How does an antibody grip a surface where oily side chains, charges and exposed backbone lie side by side? The nonpolar groups favor burial, while the polar ones need partners if they give up water. That is the problem posed by this site on an ACT domain-containing protein from Brassicaceae.

Target sequence: MSFLGEMGNYSERSSSLLPKLSIYSRDSTIEMNLIMDLNMKRVMLHELVSVFEEEGAQVINANLQNLNDRMIIYTIVGQAIICRIGIDPSRIEERVRDLIF

Starting antibody Fv: VH: EVQLQESGPGLVKPSETLSLTCTVSGDSVSEYRWNWIRQPPGRALEWMGYISYSGKTYYSLSLRSRITISRDTSKNQYSLRLSSVTAADTAMYYCALKVLKNSGLDYWGQGTTVTVSS VL: DIVLTQSPSSLSASVGDRVTITCRASESLIKKGNNYLHWFQQKPGKAPKLLIYLADSLQSGVPSRFSGSGSGTDFTLTISSLQPEDFATYYCQQSKSDLYTFGQGTKLEIK

Modelled complex:
Amino acid sequence: MSFLGEMGNYSERSSSLLPKLSIYSRDSTIEMNLIMDLNMKRVMLHELVSVFEEEGAQVINANLQNLNDRMIIYTIVGQAIICRIGIDPSRIEERVRDLIF
Amino acid sequence: EVQLQESGPGLVKPSETLSLTCTVSGDSVSEYRWNWIRQPPGRALEWMGYISYSGKTYYSLSLRSRITISRDTSKNQYSLRLSSVTAADTAMYYCALKVLKNSGLDYWGQGTTVTVSS
Amino acid sequence: DIVLTQSPSSLSASVGDRVTITCRASESLIKKGNNYLHWFQQKPGKAPKLLIYLADSLQSGVPSRFSGSGSGTDFTLTISSLQPEDFATYYCQQSKSDLYTFGQGTKLEIK
């Protein structure tokens, strides 16, 4: 079940529920999906990438895609640069939320 | 759609603690910034404080010594306590939501009147 | 605290008039390229309604006759053609600081 499918259903209930952020981590990989309203002033993709890199995650995929005429999704996949240090998903989530909320 | 509803006693005795609850529906109280604002009769809006998604609280300087804002995620509510009230605390009290750092106060409750009187 | 001073405190105008209300902040409201100043409308007995956020962005569902302008310390709310339903008190509010403040309000009355 993809994150995008579930978020599409949420837009039918209330457009005021944006933004939606999910962070998923497994092994040394962390994936972030952020859905935002196109018309709101928002954080830039490079700012999100910087958070990942500063927290020790090498960004291996960063994508920005319109879902419709109101919604945009940011997808960022990062991988631990130093395996024995790892990645702190909670720290990344905290810093991303601080950029948005 | 997100909805906010204030509840609590309409009458509080001087020196006691004013307690109000905001019940949230349509979204989670563990997200965003949840505010309390008051307005004495015929006067300007006064921001009191907010609790953030992280649980951190921010209070106006004039109320800092008497105010507590907390939340109950199991009931999807957040609350205001204002201790040692006087007649100056008689006001309409609003709960309000700020969704984004880069938004305004997007959603408001309808307000509830609290009178401080013997 | 960041003090917001609105001008005028009250005014009277006719339907169809262009109305301007100003808000002056005691310090710059710019942070990372945004002006953290918002405008609200409040009718008697009702909760405030957000009109403009970040100085010049129109809130969804607000008529286009409302506009905001200004930067730094000086901000203006404009109603381009006053309608009977615009009869209200208007407030500016800042969120540059985590300790928010409101202006004292401007009461708009119809002549």

All structures and binding effects here are computed, and none is measured. Binder residues are marked VH or VL, numbered sequentially along each chain; all others belong to the target. Each step is compared with the baseline, the best design so far.

## Step 1: VH Ser103→Ile

How does VH Ser103→Ile, in CDR-H3, alter the interaction?

Prediction: It is diminished. The serine has no steady target contact, and with isoleucine the binder finds no reliable pose. No lost contact explains this, though a bulky, branched side chain may disturb the loop. Serine stays.

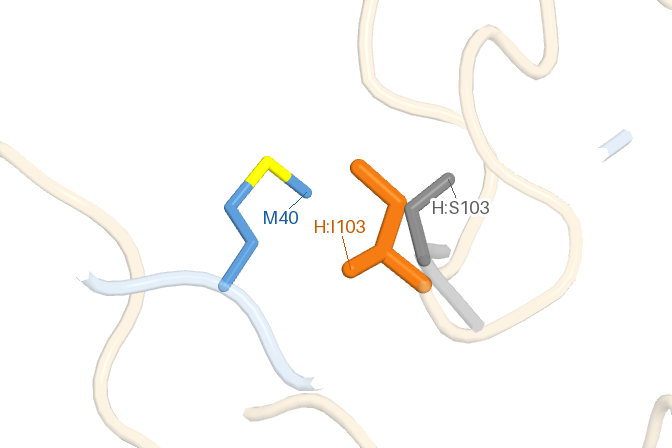
VH Ser103→Ile, laid onto the baseline pose near target Met40, with the old side chain gray, the new one orange and target residues blue. Here and below, any dashes link polar atoms that lie close in one sampled model; a bond that most other predictions lack is treated as absent in the text.

## Step 2: VL Leu54→Ile

After VL Leu54→Ile, in CDR-L2, does the binder attach better?

Prediction: No, about as before. Leucine rests against target Lys41, while isoleucine makes no lasting contact, suggesting that this packing contributes little. The baseline keeps leucine.

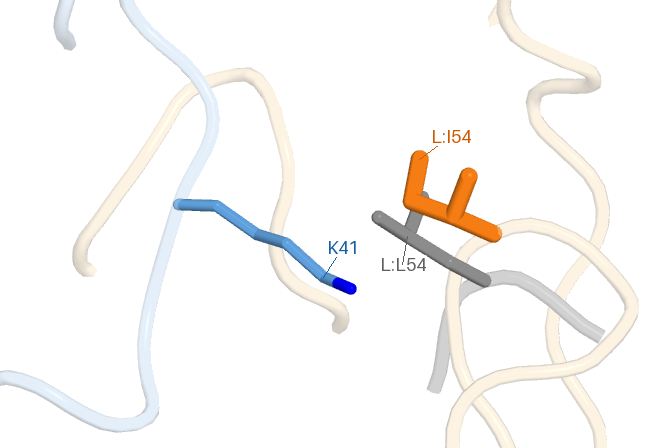
VL Leu54→Ile beside target Lys41.

## Step 3: VH Leu100→Met

Is the VH Leu100→Met variant, in CDR-H3, the better binder?

Prediction: Yes, far better. Leucine packs against target Pro19, Met40 and Phe101; methionine keeps Pro19 and trades the other two for Met36, on a strand. VH Lys101 also gains packing against target Ile100. Methionine's long, flexible chain plausibly reaches nonpolar surface that branched leucine cannot. This becomes the baseline.

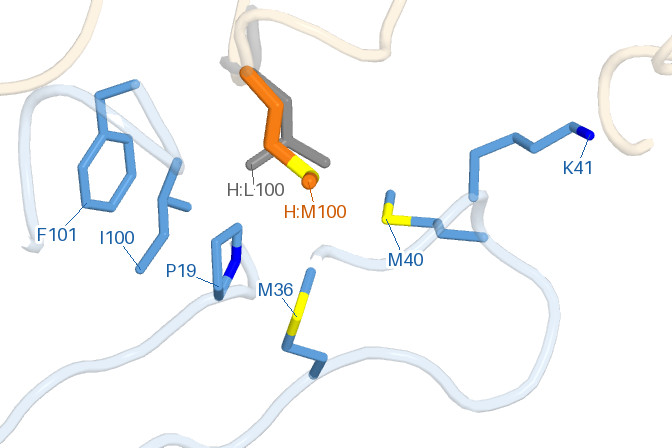
VH Leu100→Met among target Pro19, Met36, Met40, Lys41, Ile100 and Phe101.

## Step 4: VH Arg33→Phe

Is VH Arg33→Phe, in CDR-H1, harmful or helpful?

Prediction: Very harmful, apparently. Arginine hydrogen-bonds to the backbone of Phe101, the target's last residue. A phenyl ring cannot make that bond, and the variant has no dependable pose, suggesting that this polar link helps anchor the binder. Arginine remains.

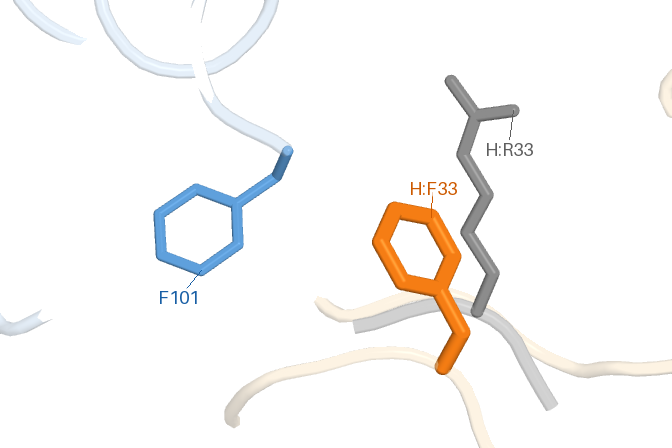
VH Arg33→Phe next to target Phe101.

## Step 5: VH Lys101→Ala

Would VH Lys101→Ala, in CDR-H3, be worth keeping for binding?

Prediction: Not especially; binding barely changes. Alanine gives up lysine's hydrogen bond to the target Asp98 backbone and its packing against Ile100 and Phe101. The backbone-to-backbone hydrogen bond with target Ile100 survives, so the main chain may matter more here than the side chain. Lysine is retained.

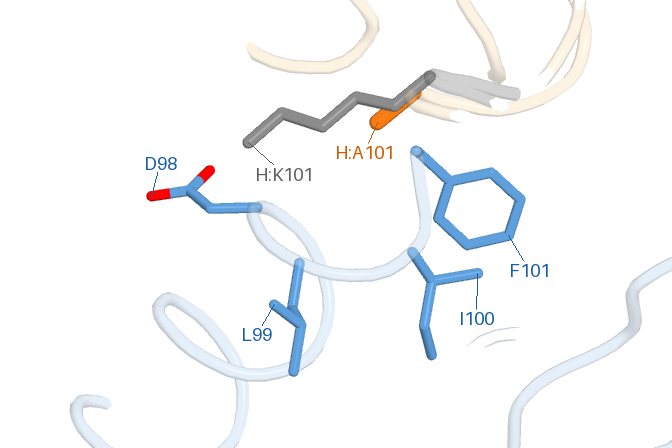
VH Lys101→Ala with target Asp98, Leu99, Ile100 and Phe101.

## Step 6: VH Tyr53→His

What does VH Tyr53→His, in CDR-H2, do to the interaction?

Prediction: It leaves it essentially unaltered. Both rings lie against target Arg97 and Phe101 and hydrogen-bond to Asp98, which histidine also packs against. The smaller ring seems to do the same job. Tyrosine stays.

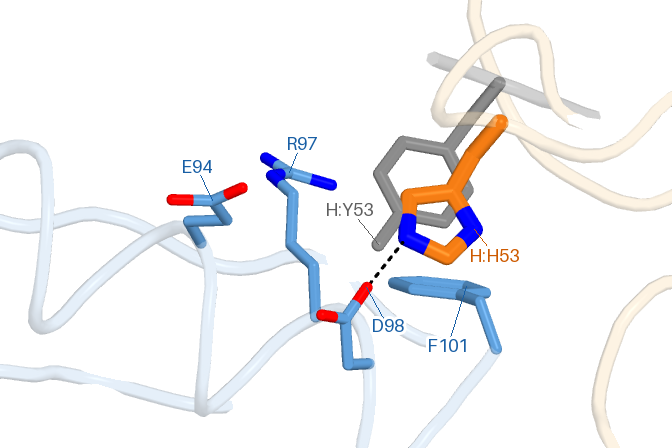
VH Tyr53→His facing target Glu94, Arg97, Asp98 and Phe101.

## Step 7: VH Val99→Leu

Does the binder attach better after VH Val99→Leu, in CDR-H3?

Prediction: Yes, far better. Valine only grazes target Leu17, Leu18, Pro19 and Phe101, whereas leucine packs against Leu17 and Met40. VH Asp27 gains a salt bridge with target Lys20, and VH Tyr32 gains packing on Leu18 and a hydrogen bond to the Leu17 backbone. VH Tyr53 loses its bond to target Asp98, and VH Lys101 its packing on Ile100.

The extra carbon probably fills a gap and helps seat the target's loop against CDR-H1. This is the new baseline.

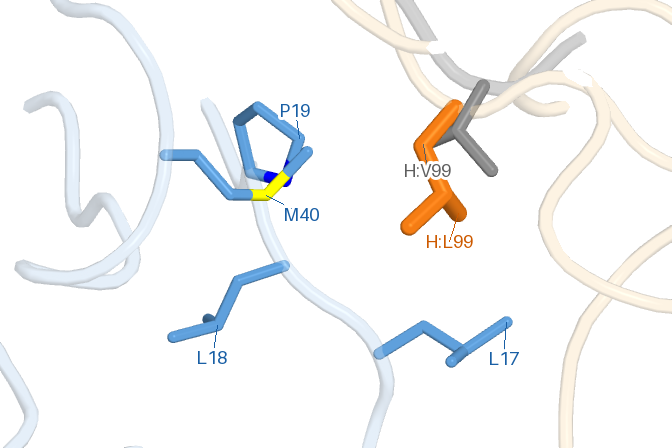
VH Val99→Leu among target Leu17, Leu18, Pro19 and Met40.

## Step 8: VH Tyr53→Phe

Does VH Tyr53→Phe, in CDR-H2, make a better binder?

Prediction: No, a comparable one. Tyrosine no longer bonds to target Asp98 in this baseline, and phenylalanine preserves the packing against Arg97 and Phe101. VH Tyr32 loses contact with target Leu18, and VH Lys101 a salt bridge with Asp98, at no evident cost. The ring appears to count for more than the hydroxyl. The mutation is not adopted.

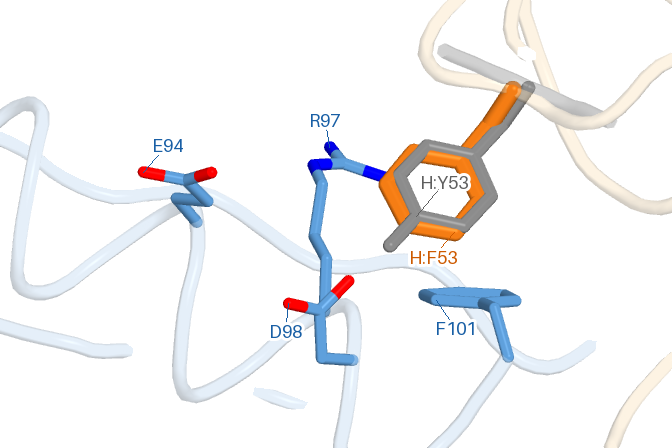
VH Tyr53→Phe facing target Glu94, Arg97, Asp98 and Phe101.

## Step 9: VH Leu99→Pro

Does VH Leu99→Pro, in CDR-H3, help or harm?

Prediction: It appears to do great harm. Proline keeps target Leu17 but loses Met40. VH Tyr32 lets go of target Leu18 and Pro19, and the VH Lys101 salt bridge disappears. New contacts, including hydrogen bonds from VH Tyr53 to target Asp98 and VH Asn102 to the Arg42 backbone, do not compensate. Proline is probably too short and may constrain the loop. Leucine stays.

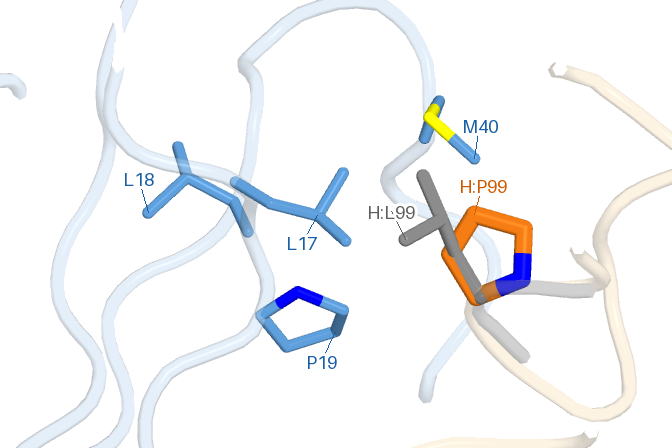
VH Leu99→Pro with target Leu17, Leu18, Pro19 and Met40.

## Step 10: VH Leu99→Asn

If VH Leu99→Asn were adopted in CDR-H3, would it benefit binding?

Prediction: No, binding declines sharply. The binder takes a different pose, with asparagine brushing target Arg84 and Ile85 instead of packing on Leu17 and Met40. Asparagine is near leucine in size, so its polar amide is the likely mismatch with that oily patch. The baseline stands.

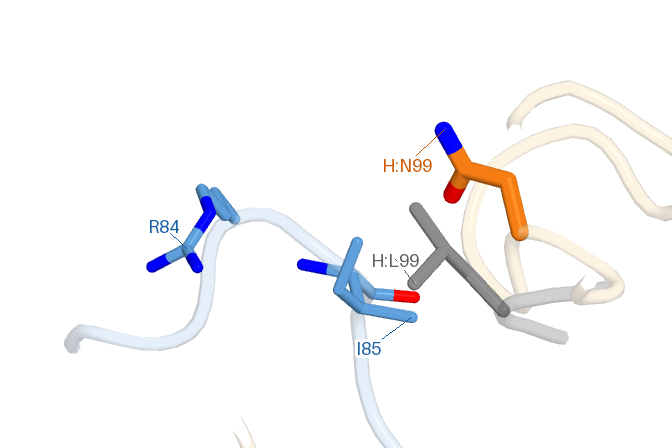
VH Leu99→Asn near target Arg84 and Ile85, with the old binder laid onto the new pose.

## Step 11: VH Met100→Val

How does VH Met100→Val, in CDR-H3, affect the interaction?

Prediction: It is greatly diminished. In this baseline methionine touches target Pro19, Met36 and Met40; valine keeps Pro19 but swaps the other two for Ile100 and Phe101. VH Tyr32 loses its hold on target Leu18 and Pro19, though VH Tyr53 and VH Asn102 gain hydrogen bonds. Being nonpolar is seemingly not enough without reach. Methionine remains.

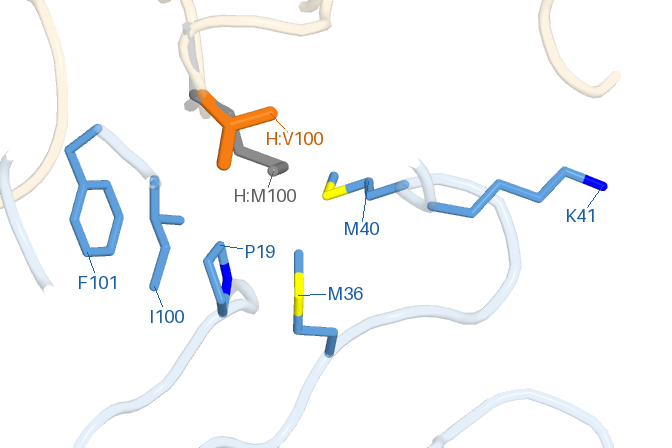
VH Met100→Val among target Pro19, Met36, Met40, Lys41, Ile100 and Phe101.

## Step 12: VH Met100→Ser

With VH Met100→Ser in CDR-H3, does the binder attach better?

Prediction: No, less well. Small, polar serine retains only target Pro19. Other losses include VH Leu99's packing on target Met40 and VH Asp27's bond to the Leu17 backbone, while VH Tyr53 regains its bond to Asp98. Lost reach again seems likely, although the contacts do not explain why serine costs less than valine. Methionine is kept.

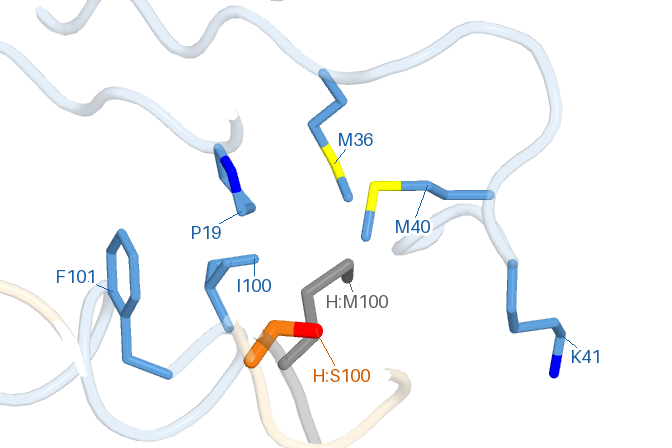
VH Met100→Ser with target Pro19, Met36, Met40, Lys41, Ile100 and Phe101.

## Step 13: VH Leu99→Phe

Is the VH Leu99→Phe variant, in CDR-H3, the stronger binder?

Prediction: No, far weaker. The ring keeps target Met40 but exchanges Leu17 for Leu18 and Pro19. VH Asp27 and VH Tyr32 both lose hydrogen bonds to the target Leu17 backbone, and VH Lys101 loses its salt bridge, although VH Tyr53 bonds to Asp98 again. The added bulk may nudge the target's loop out of place. Leucine stays.

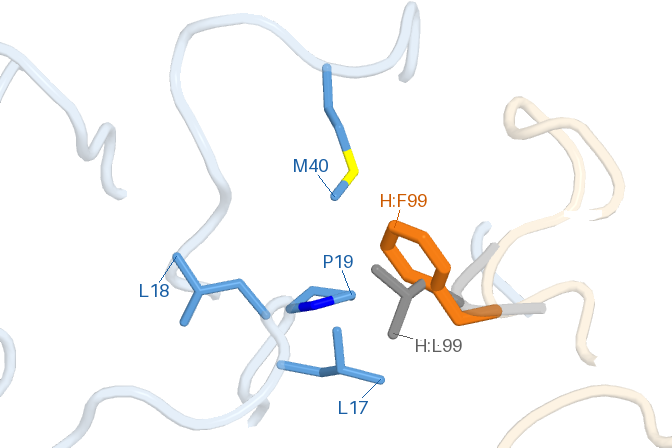
VH Leu99→Phe among target Leu17, Leu18, Pro19 and Met40.

## Step 14: VH Tyr32→Phe

Is VH Tyr32→Phe, in CDR-H1, helpful or harmful?

Prediction: Neither, apparently. Phenylalanine still packs against target Leu17 and Phe101, but gives up tyrosine's packing on Leu18 and Pro19 and its hydrogen bonds to Lys20 and the Leu17 and Pro19 backbone. VH Leu99 also loses target Met40, and VH Lys101 its salt bridge. The contacts do not explain why so much loss costs so little. Tyrosine is retained.

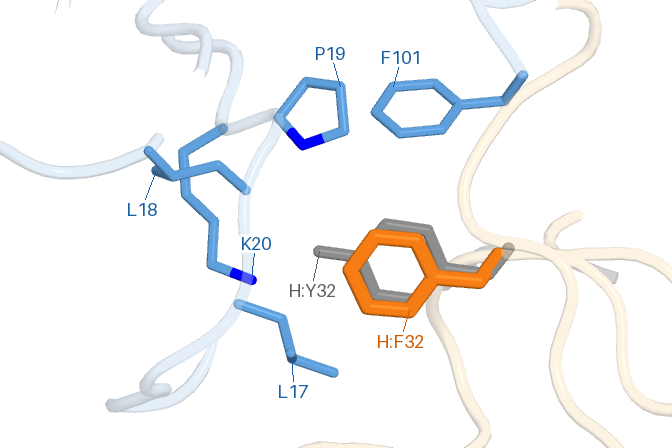
VH Tyr32→Phe beside target Leu17, Leu18, Pro19, Lys20 and Phe101.

## Step 15: VH Asn102→Leu

Would VH Asn102→Leu, in CDR-H3, be worth adopting?

Prediction: Yes, binding improves. Asparagine packs only against target Lys41; leucine adds Arg42 and Val43, while VH Tyr32 loses contact with Leu18. Lysine and arginine have hydrocarbon stems below their charged tips, which, together with valine, plausibly suit a nonpolar partner. The mutation is carried forward.

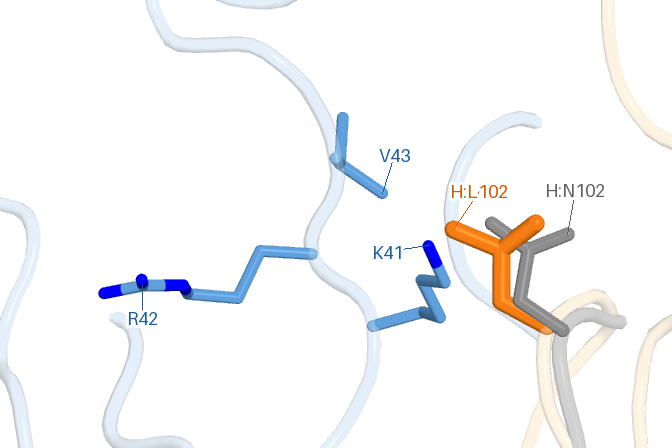
VH Asn102→Leu against target Lys41, Arg42 and Val43.

## What does this target want?

The best design combines VH Val99→Leu, VH Leu100→Met and VH Asn102→Leu. It is predicted to bind far better than the start, with a confidently modelled interface.

Final sequence: VH: EVQLQESGPGLVKPSETLSLTCTVSGDSVSEYRWNWIRQPPGRALEWMGYISYSGKTYYSLSLRSRITISRDTSKNQYSLRLSSVTAADTAMYYCALKLMKLSGLDYWGQGTTVTVSS VL: DIVLTQSPSSLSASVGDRVTITCRASESLIKKGNNYLHWFQQKPGKAPKLLIYLADSLQSGVPSRFSGSGSGTDFTLTISSLQPEDFATYYCQQSKSDLYTFGQGTKLEIK

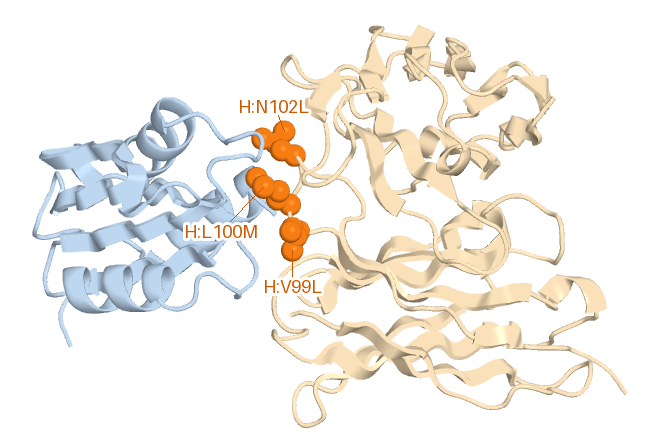
The whole final complex, with the target pale blue, the binder pale orange and the side chains that differ from the start as orange spheres.

The predictions favor well-fitted nonpolar side chains in CDR-H3: leucine at VH 99 against target Leu17 and Met40, long, flexible methionine at VH 100 reaching Met36, and leucine at VH 102 along Lys41 to Val43. They also favor keeping VH Arg33 bonded to the target Phe101 backbone.

There is more latitude at VH 32 and VH 53, where the alternative rings tested fare comparably, and VH 101 and VL 54 each tolerate a change. The predictions argue against short, polar or oversized residues at VH 99, short or branched ones at VH 100, phenylalanine at VH 33 and isoleucine at VH 103.